The target is an ImmA/IrrE family metallo-endopeptidase from an unclassified Pseudoclavibacter.

Target sequence: MGETYDPGVEADRLGARVIEWAQPLRCDENGLYLDDFRLIVLRPGLEPIARRSVLAHEVEHARSHDRPTRLTKPRIERLADERAAARLIDDDRLDDLMRTYPRCAARWAVDLQVSPHLLTVHLDATGRMVPNLTDDAIGA

Starting minibinder: GYKFNIRSDEDLEKTFDELEVSPEDREKIYKGLEKIFTADDDEEYEILKEIFSILERAAERVERRRRR

A model of the two together, with the target as the first chain:
């Protein structure tokens, strides 16, 4: 069993605290980061793969000490996704999965233990376009 | 700092008891949590900052009293 990136361990290394509390989150949010407090807030009860992916995203905000404004937020969110995906996804394993199971993106996401959203972000960011991967029925 | 998982109103009240959060401060937190649903992004940030400032100060007070 090889070394696997653990965003919870990384949060500890960065001095970022993680709590689970739904009420501070908007209904469309599964996590947030408050740099004034070095604090990550996660929605309780997330499925393990979803929790891992959301936490990895928030850890990138903590790594960069992000304090987005309304104008900078879209870019900052995109960068956090790209960086989280790059840490969560072993490219050698992804390439093996793509060779073994062509066009089975849902299978790749499960085997890599990453959300479909972050897998899509990674495929785009690394130029791994997958023709005819149109049935993204998994949804967000 | 503090660590907690809050899954219910009972969990929140238990956390308030452990941190000895005053009734006035609990009221501020509850009102802030209600306002988040209708806040814009800038207002939400200020609400969250107030909520967590209250909790952080409460945790520091409790920790200082437990030191010799």
């Amino acid at each position: 069993m090889g070394e696997t990136y653990d965003p919870g361990v990384e949060a500890d290394r960065l001095g970022a605290r993680v709590i689970e509390w739904a009420q501070p989150l908007r209904c469309d949010e599964n996590g947030l980061y408050l740099d004034d407090f070095r604090l990550i807030v996660l929605r309780p009860g997330l499925e393990p793969i979803a929790r891992r992916s959301v936490l990895a995203h928030e850890v990138e905000h903590a790594r960069s000490h992000d304090r987005p404004t309304r104008l900078t937020k879209p870019r900052i969110e995109r960068l956090a996704d790209e960086r989280a995906a790059a840490r969560l996804i072993d490219d050698d394993r992804l390439d093996d999965l793509m060779r073994t199971y062509p066009r089975c993106a849902a299978r790749w996401a499960v085997d890599l233990q990453v959300s479909p959203h972050l897998l899509t972000v990674h495929l785009d960011a690394t130029g791994r376009m997958v023709p005819n991967l149109t049935d993204d029925a998994i949804g967000a | 700092g503090y660590k907690f998982n809050i899954r219910s109103d009972e969990d929140l009240e238990k956390t308030f008891d452990e941190l000895e959060v005053s009734p006035e401060d609990r009221e501020k937190i509850y009102k802030g949590l209600e306002k988040i649903f209708t806040a814009d992004d800038d207002e939400e940030y200020e609400i969250l900052k107030e909520i967590f400032s209250i909790l952080e100060r409460a945790a520091e007070r409790v920790e200082r009293r437990r030191r010799r």

All structures and binding effects below are computed predictions, and none has been measured.

If R7H and S53T are introduced together, the predicted verdict for binding is improvement. Arg7, in the binder's N-terminal loop, rests against target Pro44. His7 keeps that contact and adds a hydrogen bond to target Glu20. Position 53, in helix 3, only grazes target Phe37 as either serine or threonine. The new hydrogen bond is the more visible explanation, though neither mutation is tested alone. Both go into the current lead.

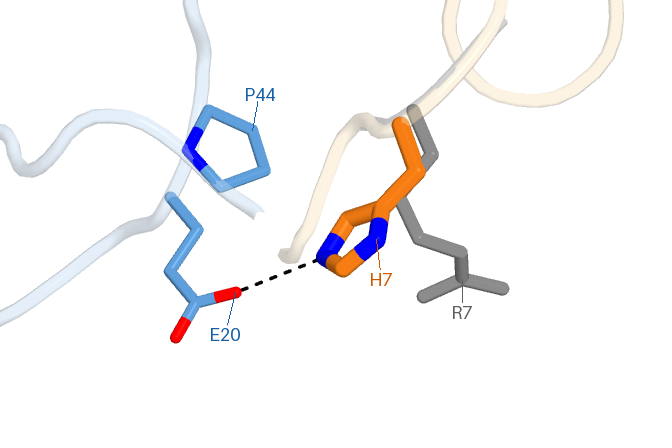
R7H beside target Glu20 and Pro44, with the old side chain gray, the new one orange and target residues blue. In every panel, a dashed line is a polar contact in that particular model; only those that persist from model to model count as bonds in the text.

The K31E variant is thought to leave this binder about as able to bind as the current lead. Position 31 sits in helix 2 and makes no lasting contact with the target as lysine or glutamate, which is probably why even a charge reversal goes unnoticed. Lys31 stays.

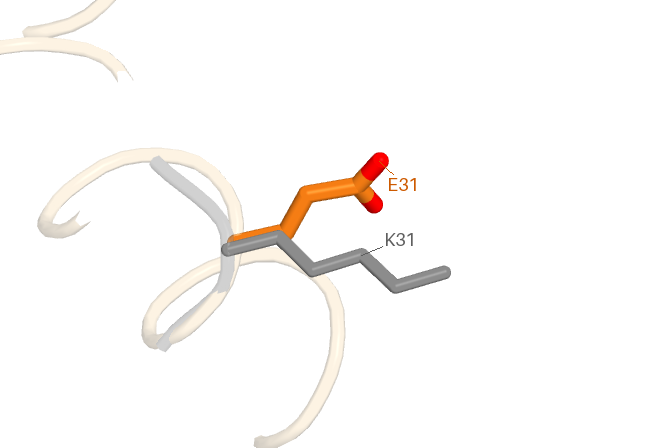
K31E, with no target residue near enough to draw.

Incorporating F4S and K49R is not expected to alter affinity much. The binder's loop residue Phe4 lies against target Ile19 and Trp21, whereas the small serine just brushes Ile19. In helix 3, Arg49 keeps the lysine's contact with target Phe37 and adds a salt bridge to target Asp36. Binder Ile51 also loses touch with Trp21. The added charge pair may offset the lost hydrophobic contact, or both may be minor. Neither mutation is kept.

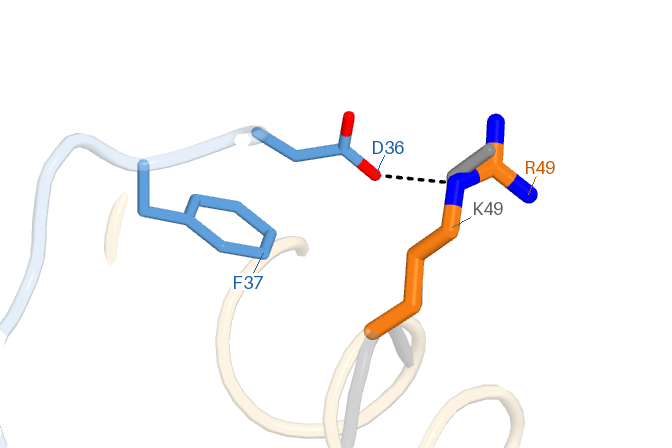
K49R with target Asp36 and Phe37.

Per the model, E44W probably does not alter affinity for the target. Glu44, in binder helix 3, has a mixed environment: it forms a salt bridge with target Arg26 but sits close to the like-charged target Glu29. Tryptophan gives up both the attraction and the repulsion, hydrogen bonds to the backbone of target Pro24, and leans on Arg26 and Leu32. This looks like an even trade, and the lead is unchanged.

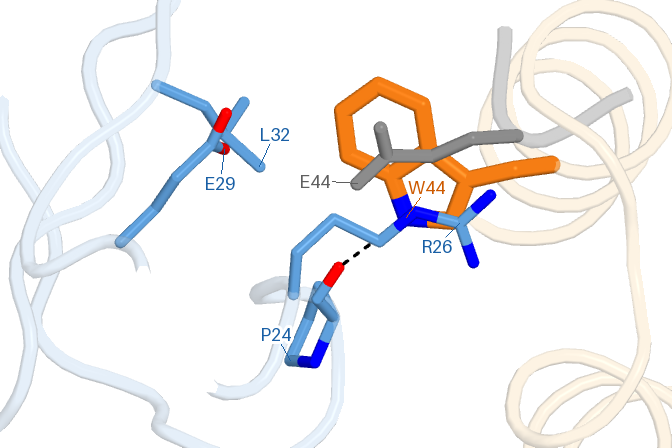
E44W among target Pro24, Arg26, Glu29 and Leu32.

In this binder, A39L with F52W sharply reduces predicted binding. Ala39, in the loop between helices 2 and 3, hydrogen bonds through its backbone to target Arg26, and leucine loses that bond. Phe52, in helix 3, covers a hydrophobic patch of target Ile19, Trp21, Leu34, Phe37 and Leu39. The larger tryptophan no longer reaches Leu34, and hydrogen bonds shift elsewhere in the interface. A poor fit at either position could be responsible, and both mutations are dropped.

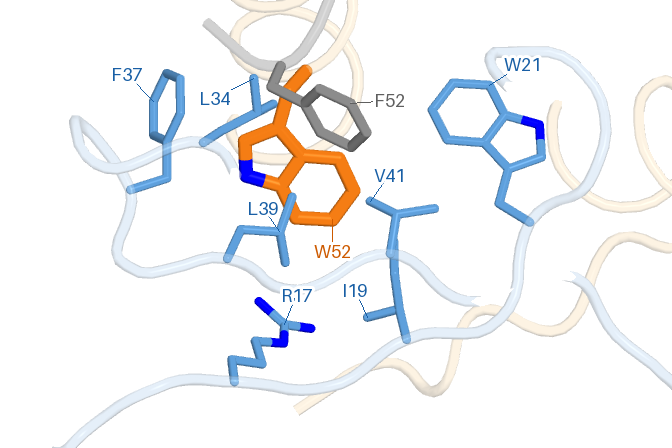
F52W against target Ile19, Trp21, Leu34, Phe37, Leu39 and their neighbors.

If K3N and K31E are introduced, the computed verdict is essentially no change. The binder's Lys3, in the N-terminal loop, skims target Val18, and asparagine makes similarly faint contact along Arg17 to Ile19. Glu31 again stays clear of the target. Neither side chain seems to contribute much, so the lead stands.

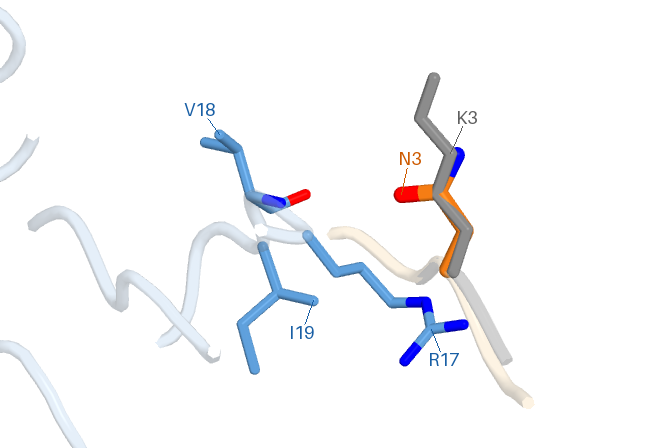
K3N near target Arg17, Val18 and Ile19.

The I36V variant is predicted to bind about as well as the current lead. Binder Ile36, in helix 2, lightly touches the target loop at Gln23, Pro24 and Arg26. Valine, one carbon smaller, settles against Pro24, while binder Ile51 loses its contact with target Trp21. Either branched side chain appears adequate here, and Ile36 is retained.

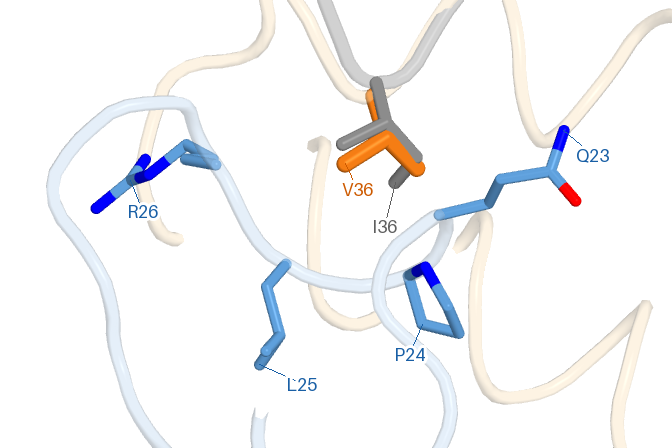
I36V beside the target loop from Gln23 to Arg26.

Incorporating E27A and E56F is predicted to boost affinity. Position 27, in binder helix 2, stays out of the interface before and after. Glu56, in helix 3, forms a salt bridge with target Arg17 and touches Phe37. Phenylalanine sacrifices the salt bridge but lies against Arg17, Phe37 and Leu39, and binder Phe52 now also reaches target Val41.

Exposed salt bridges often earn little because water competes for both charges, so covering more of the hydrophobic patch is plausibly the better deal. A contribution from E27A cannot be excluded, and both mutations join the lead.

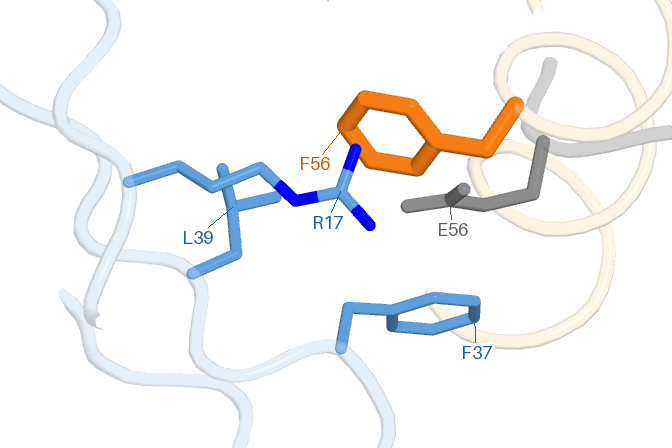
E56F with target Arg17, Phe37 and Leu39.

Per the model, E44Q probably boosts affinity for the target. Glutamine loses the salt bridge to target Arg26 but still rests against that residue. Its amide can donate hydrogen bonds, which a charged glutamate cannot, and it bonds to both target Glu29 and the backbone of Pro24. Nearby, binder Ile36 and Asp40 engage Arg26, and Asp41 meets target Lys73.

Tryptophan also removed the repulsion and reached the Pro24 backbone, with no net gain. Glutamine's advantage may therefore lie in its smaller size and in making Glu29 a partner. E44Q is carried forward.

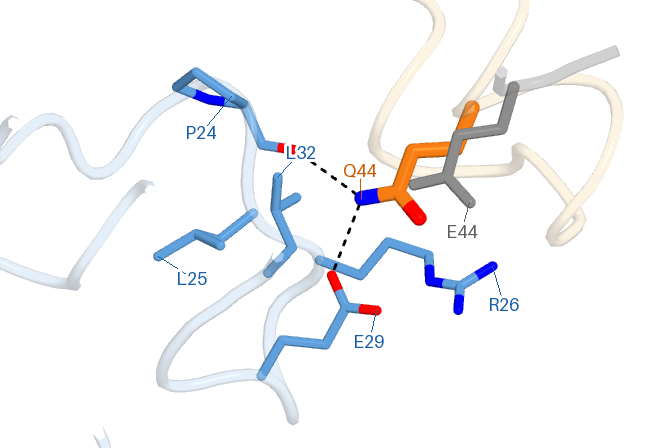
E44Q among target Pro24, Leu25, Arg26, Glu29 and Leu32.

In this binder, Y2P with A59E leaves predicted binding about where it was. Tyr2, in the N-terminal loop, makes a backbone hydrogen bond to target Arg17 that disappears with proline, which has no backbone NH. In helix 3, Ala59 has no regular partner, while glutamate forms a salt bridge with that same arginine. The binder's loop also trades some contact with target Glu20 and Trp21 for a backbone bond from Phe4 to Glu20. Gains and losses may cancel, and neither mutation is adopted.

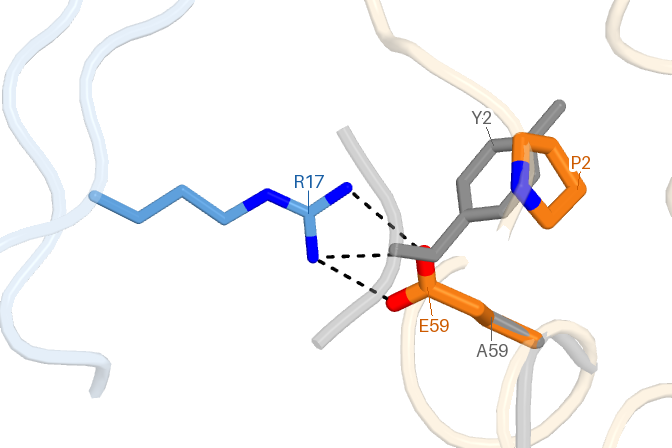
Y2P and A59E around target Arg17, with the old binder laid onto the new pose.

If A39L and F56K are introduced, the predicted verdict is impairment. This time binder Leu39 keeps the backbone bond to target Arg26. Lys56 holds on to target Phe37 but loses the phenylalanine's contacts with Arg17 and Leu39, and binder Phe52 slips off Val41. A positive side chain seems a poor match for a greasy patch bordered by arginine, although A39L may share the blame. The lead keeps Ala39 and Phe56.

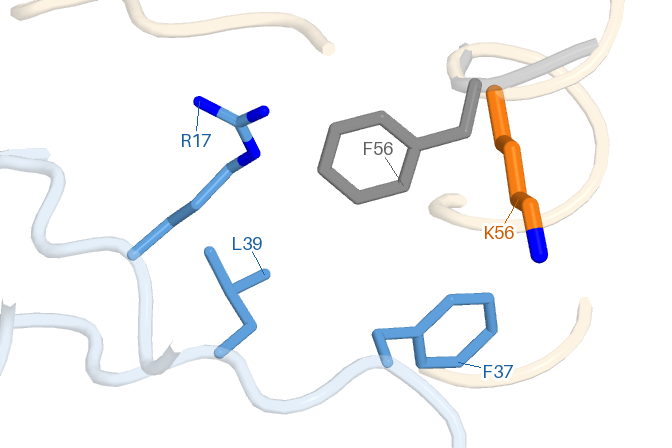
F56K with target Arg17, Phe37 and Leu39.

The F4M and Q44K variant is thought to leave the binder less able to bind the target. Met4 keeps target Ile19 and gains a backbone bond to Glu20, but lacks the phenylalanine's contact with Trp21. Lys44 swaps glutamine's hydrogen bonds for a salt bridge with target Glu29, at the price of placing a positive charge beside Arg26. Binder Asp42 also loses its salt bridge to target Arg70.

Lysine mirrors the glutamate problem, since either charge here attracts one neighbor and repels the other. That may explain the decline, though F4M could contribute. Both are discarded.

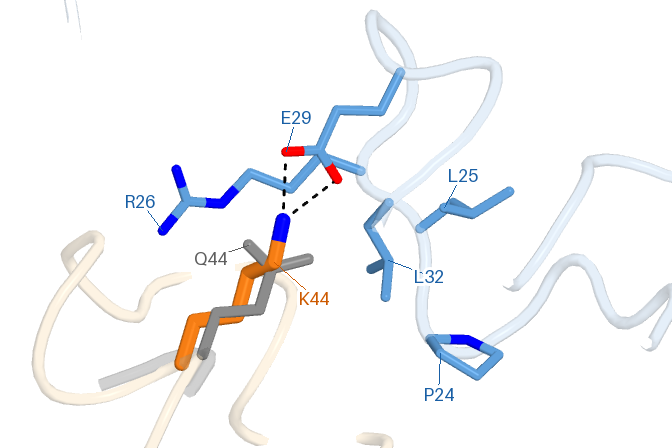
Q44K among target Pro24, Leu25, Arg26, Glu29 and Leu32.

Incorporating F4L and F52L is expected to reduce affinity greatly. Binder Leu4 behaves like the methionine, keeping target Ile19, bonding to the Glu20 backbone and missing Trp21. Leu52 retains only target Phe37 and Leu39, letting go of Ile19, Trp21, Leu34 and Val41. Leucine is hydrophobic but probably lacks the reach and flat face needed to span this patch. Since position 4 accepted serine in an earlier pairing, F52L is the likelier cause. The lead is unchanged.

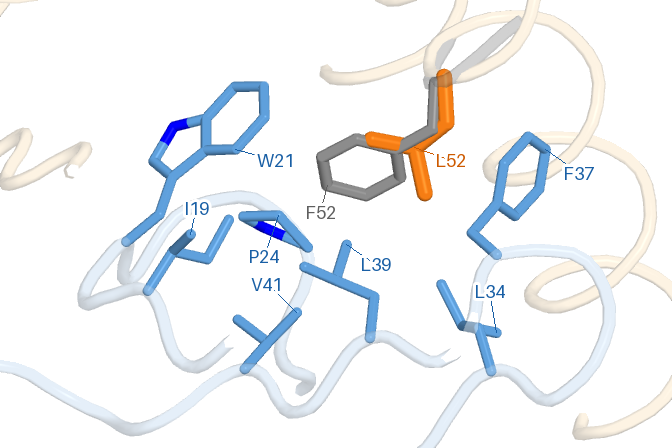
F52L facing target Ile19, Trp21, Leu34, Phe37, Leu39, Val41 and nearby Pro24.

Per the model, I36V with E60D probably does not alter affinity. Binder Ile36 now rests on target Arg26, whereas valine only skims the loop from Gln23 to Arg26, and binder Asp40 loses its backbone bond to that arginine. Position 60, in helix 3, is out of contact with either acid. The small losses appear tolerable, but nothing is carried forward.

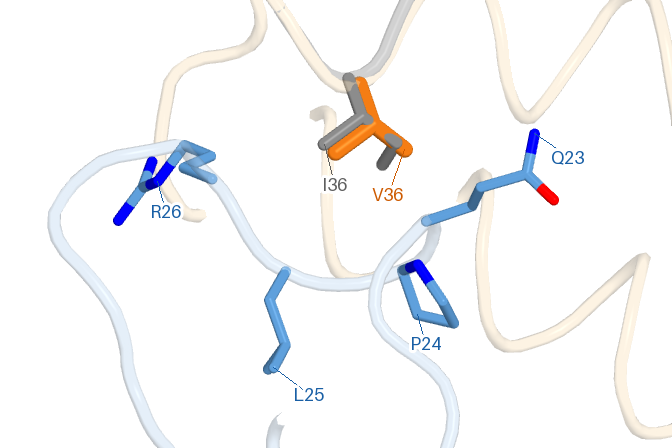
I36V next to target Gln23, Pro24, Leu25 and Arg26.

In this binder, I36V with A59E makes little difference to computed binding. Val36 keeps the contact with target Arg26, and Glu59 again pairs with target Arg17, while binder His7 loses some contact with Glu20. That salt bridge has now appeared in different combinations without a gain, suggesting it is worth little. The lead stays as it is.

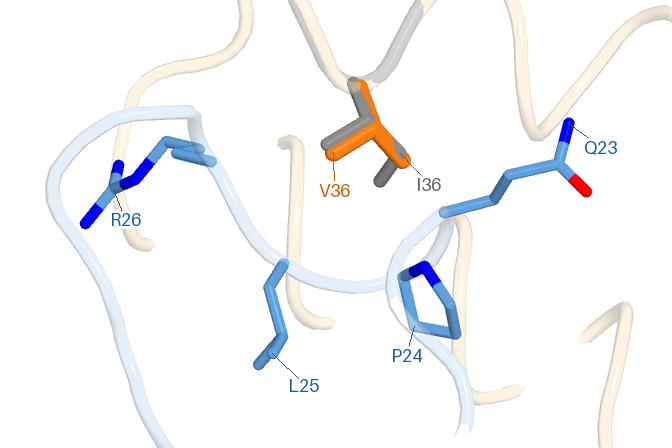
I36V alongside target residues Gln23 to Arg26.

If F52W and F56L are introduced, the modelled verdict is impairment. Binder Trp52 touches target Ile19, Phe37 and Leu39 but misses Trp21, Leu34 and Val41. Leu56 keeps only Phe37, giving up Arg17 and Leu39, and binder Phe4 comes away from Trp21. Despite its size, tryptophan contacts less of the patch than phenylalanine, which suggests that shape matters more than bulk. The effects cannot be separated, and both phenylalanines stay.

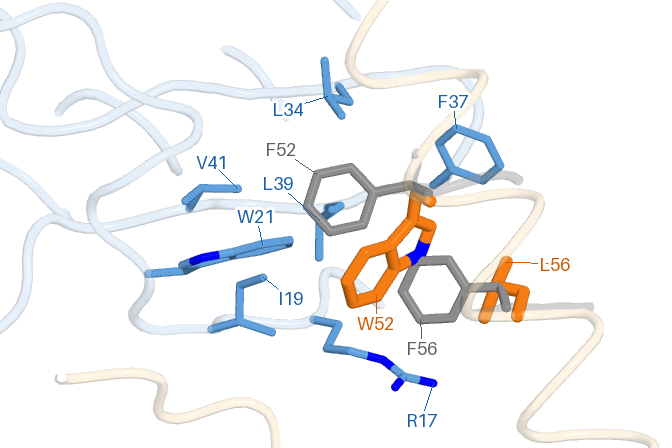
F52W and F56L over target Arg17, Ile19, Trp21, Leu34, Phe37, Leu39 and Val41.

The I36V and I51V variant is predicted to bind just about as well as the current lead. Val36 still meets target Arg26, and Val51, in binder helix 3, still meets target Trp21. Binder Phe52 picks up target Pro24. Trimming each isoleucine preserves its contact, which fits the flat result, and neither mutation is taken up.

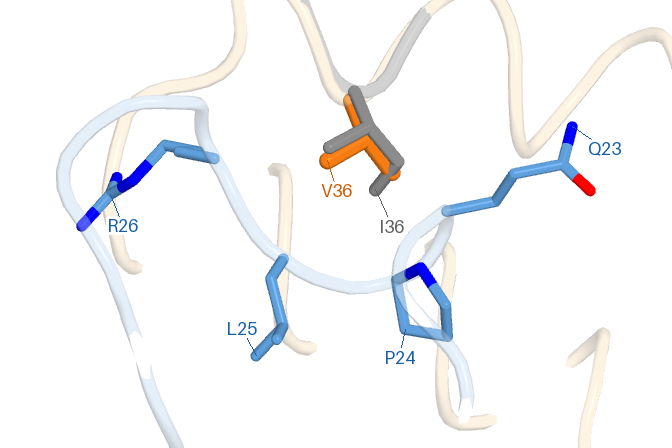
I36V with the target's Gln23, Pro24, Leu25 and Arg26.

Incorporating L33M and A39F is predicted to reduce affinity substantially. Leu33, in binder helix 2, lies against target Trp21, Gln23 and Pro24, and methionine loses the proline. Phe39 loses alanine's backbone hydrogen bond to target Arg26, and binder Ile36 also leaves that arginine. Every variant with a larger residue at binder position 39 fares worse, so bulk may disturb this loop, but each carries a second mutation that could be responsible. Both mutations are rejected.

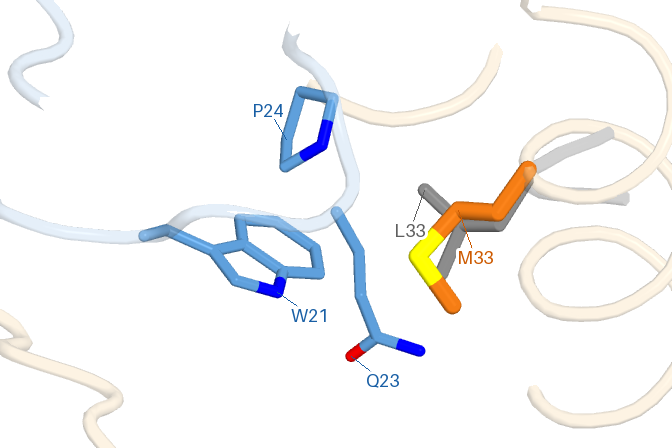
L33M with target Trp21, Gln23 and Pro24.

The best design overall is the lead from the E44Q round, carrying R7H, E27A, E44Q, S53T and E56F. It is predicted to bind far better than the starting design, and its modelled interface is a confident one.

Final sequence: GYKFNIHSDEDLEKTFDELEVSPEDRAKIYKGLEKIFTADDDEQYEILKEIFTILFRAAERVERRRRR

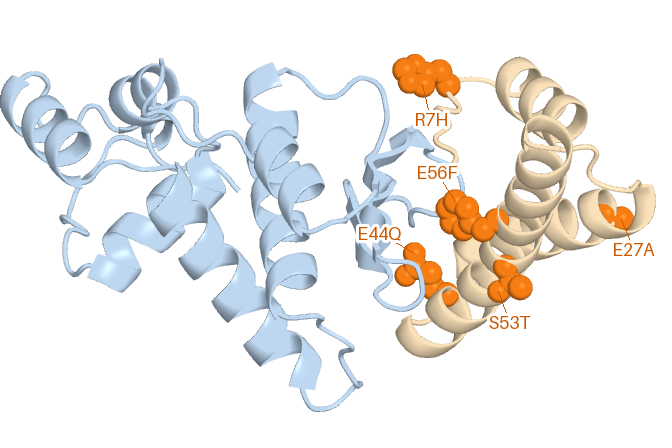
The final complex, with the target pale blue, the binder pale orange and side chains that differ from the start as orange spheres.

For this target, the predictions favor broad aromatic coverage of the hydrophobic patch formed by Ile19, Trp21, Leu34, Phe37, Leu39 and Val41. Binder Phe52 covers its center and Phe56 extends the coverage toward target Arg17. Binder Leu12, Leu33, Ile51 and Leu55 surround target Trp21, and Leu48 covers Pro24, Leu32 and Leu34.

Between target Arg26 and Glu29, the predictions favor a neutral hydrogen bonder, glutamine, at binder position 44. The best design also keeps a small Ala39, whose backbone joins that of Asp40 in holding Arg26, while Asp41 and Asp42 pair with the target's Arg26, Lys73 and Arg70. At target Glu20, it uses a backbone bond from binder Ile6 and a hydrogen bond from His7.

The changes to avoid, judging mostly from paired mutations, are leucine or tryptophan at binder position 52, lysine or leucine at 56, a charge at 44 and bulk at 39. Valine is tolerated at 36 and 51, while the variants with added salt bridges from 49 or 59 bring no predicted gain.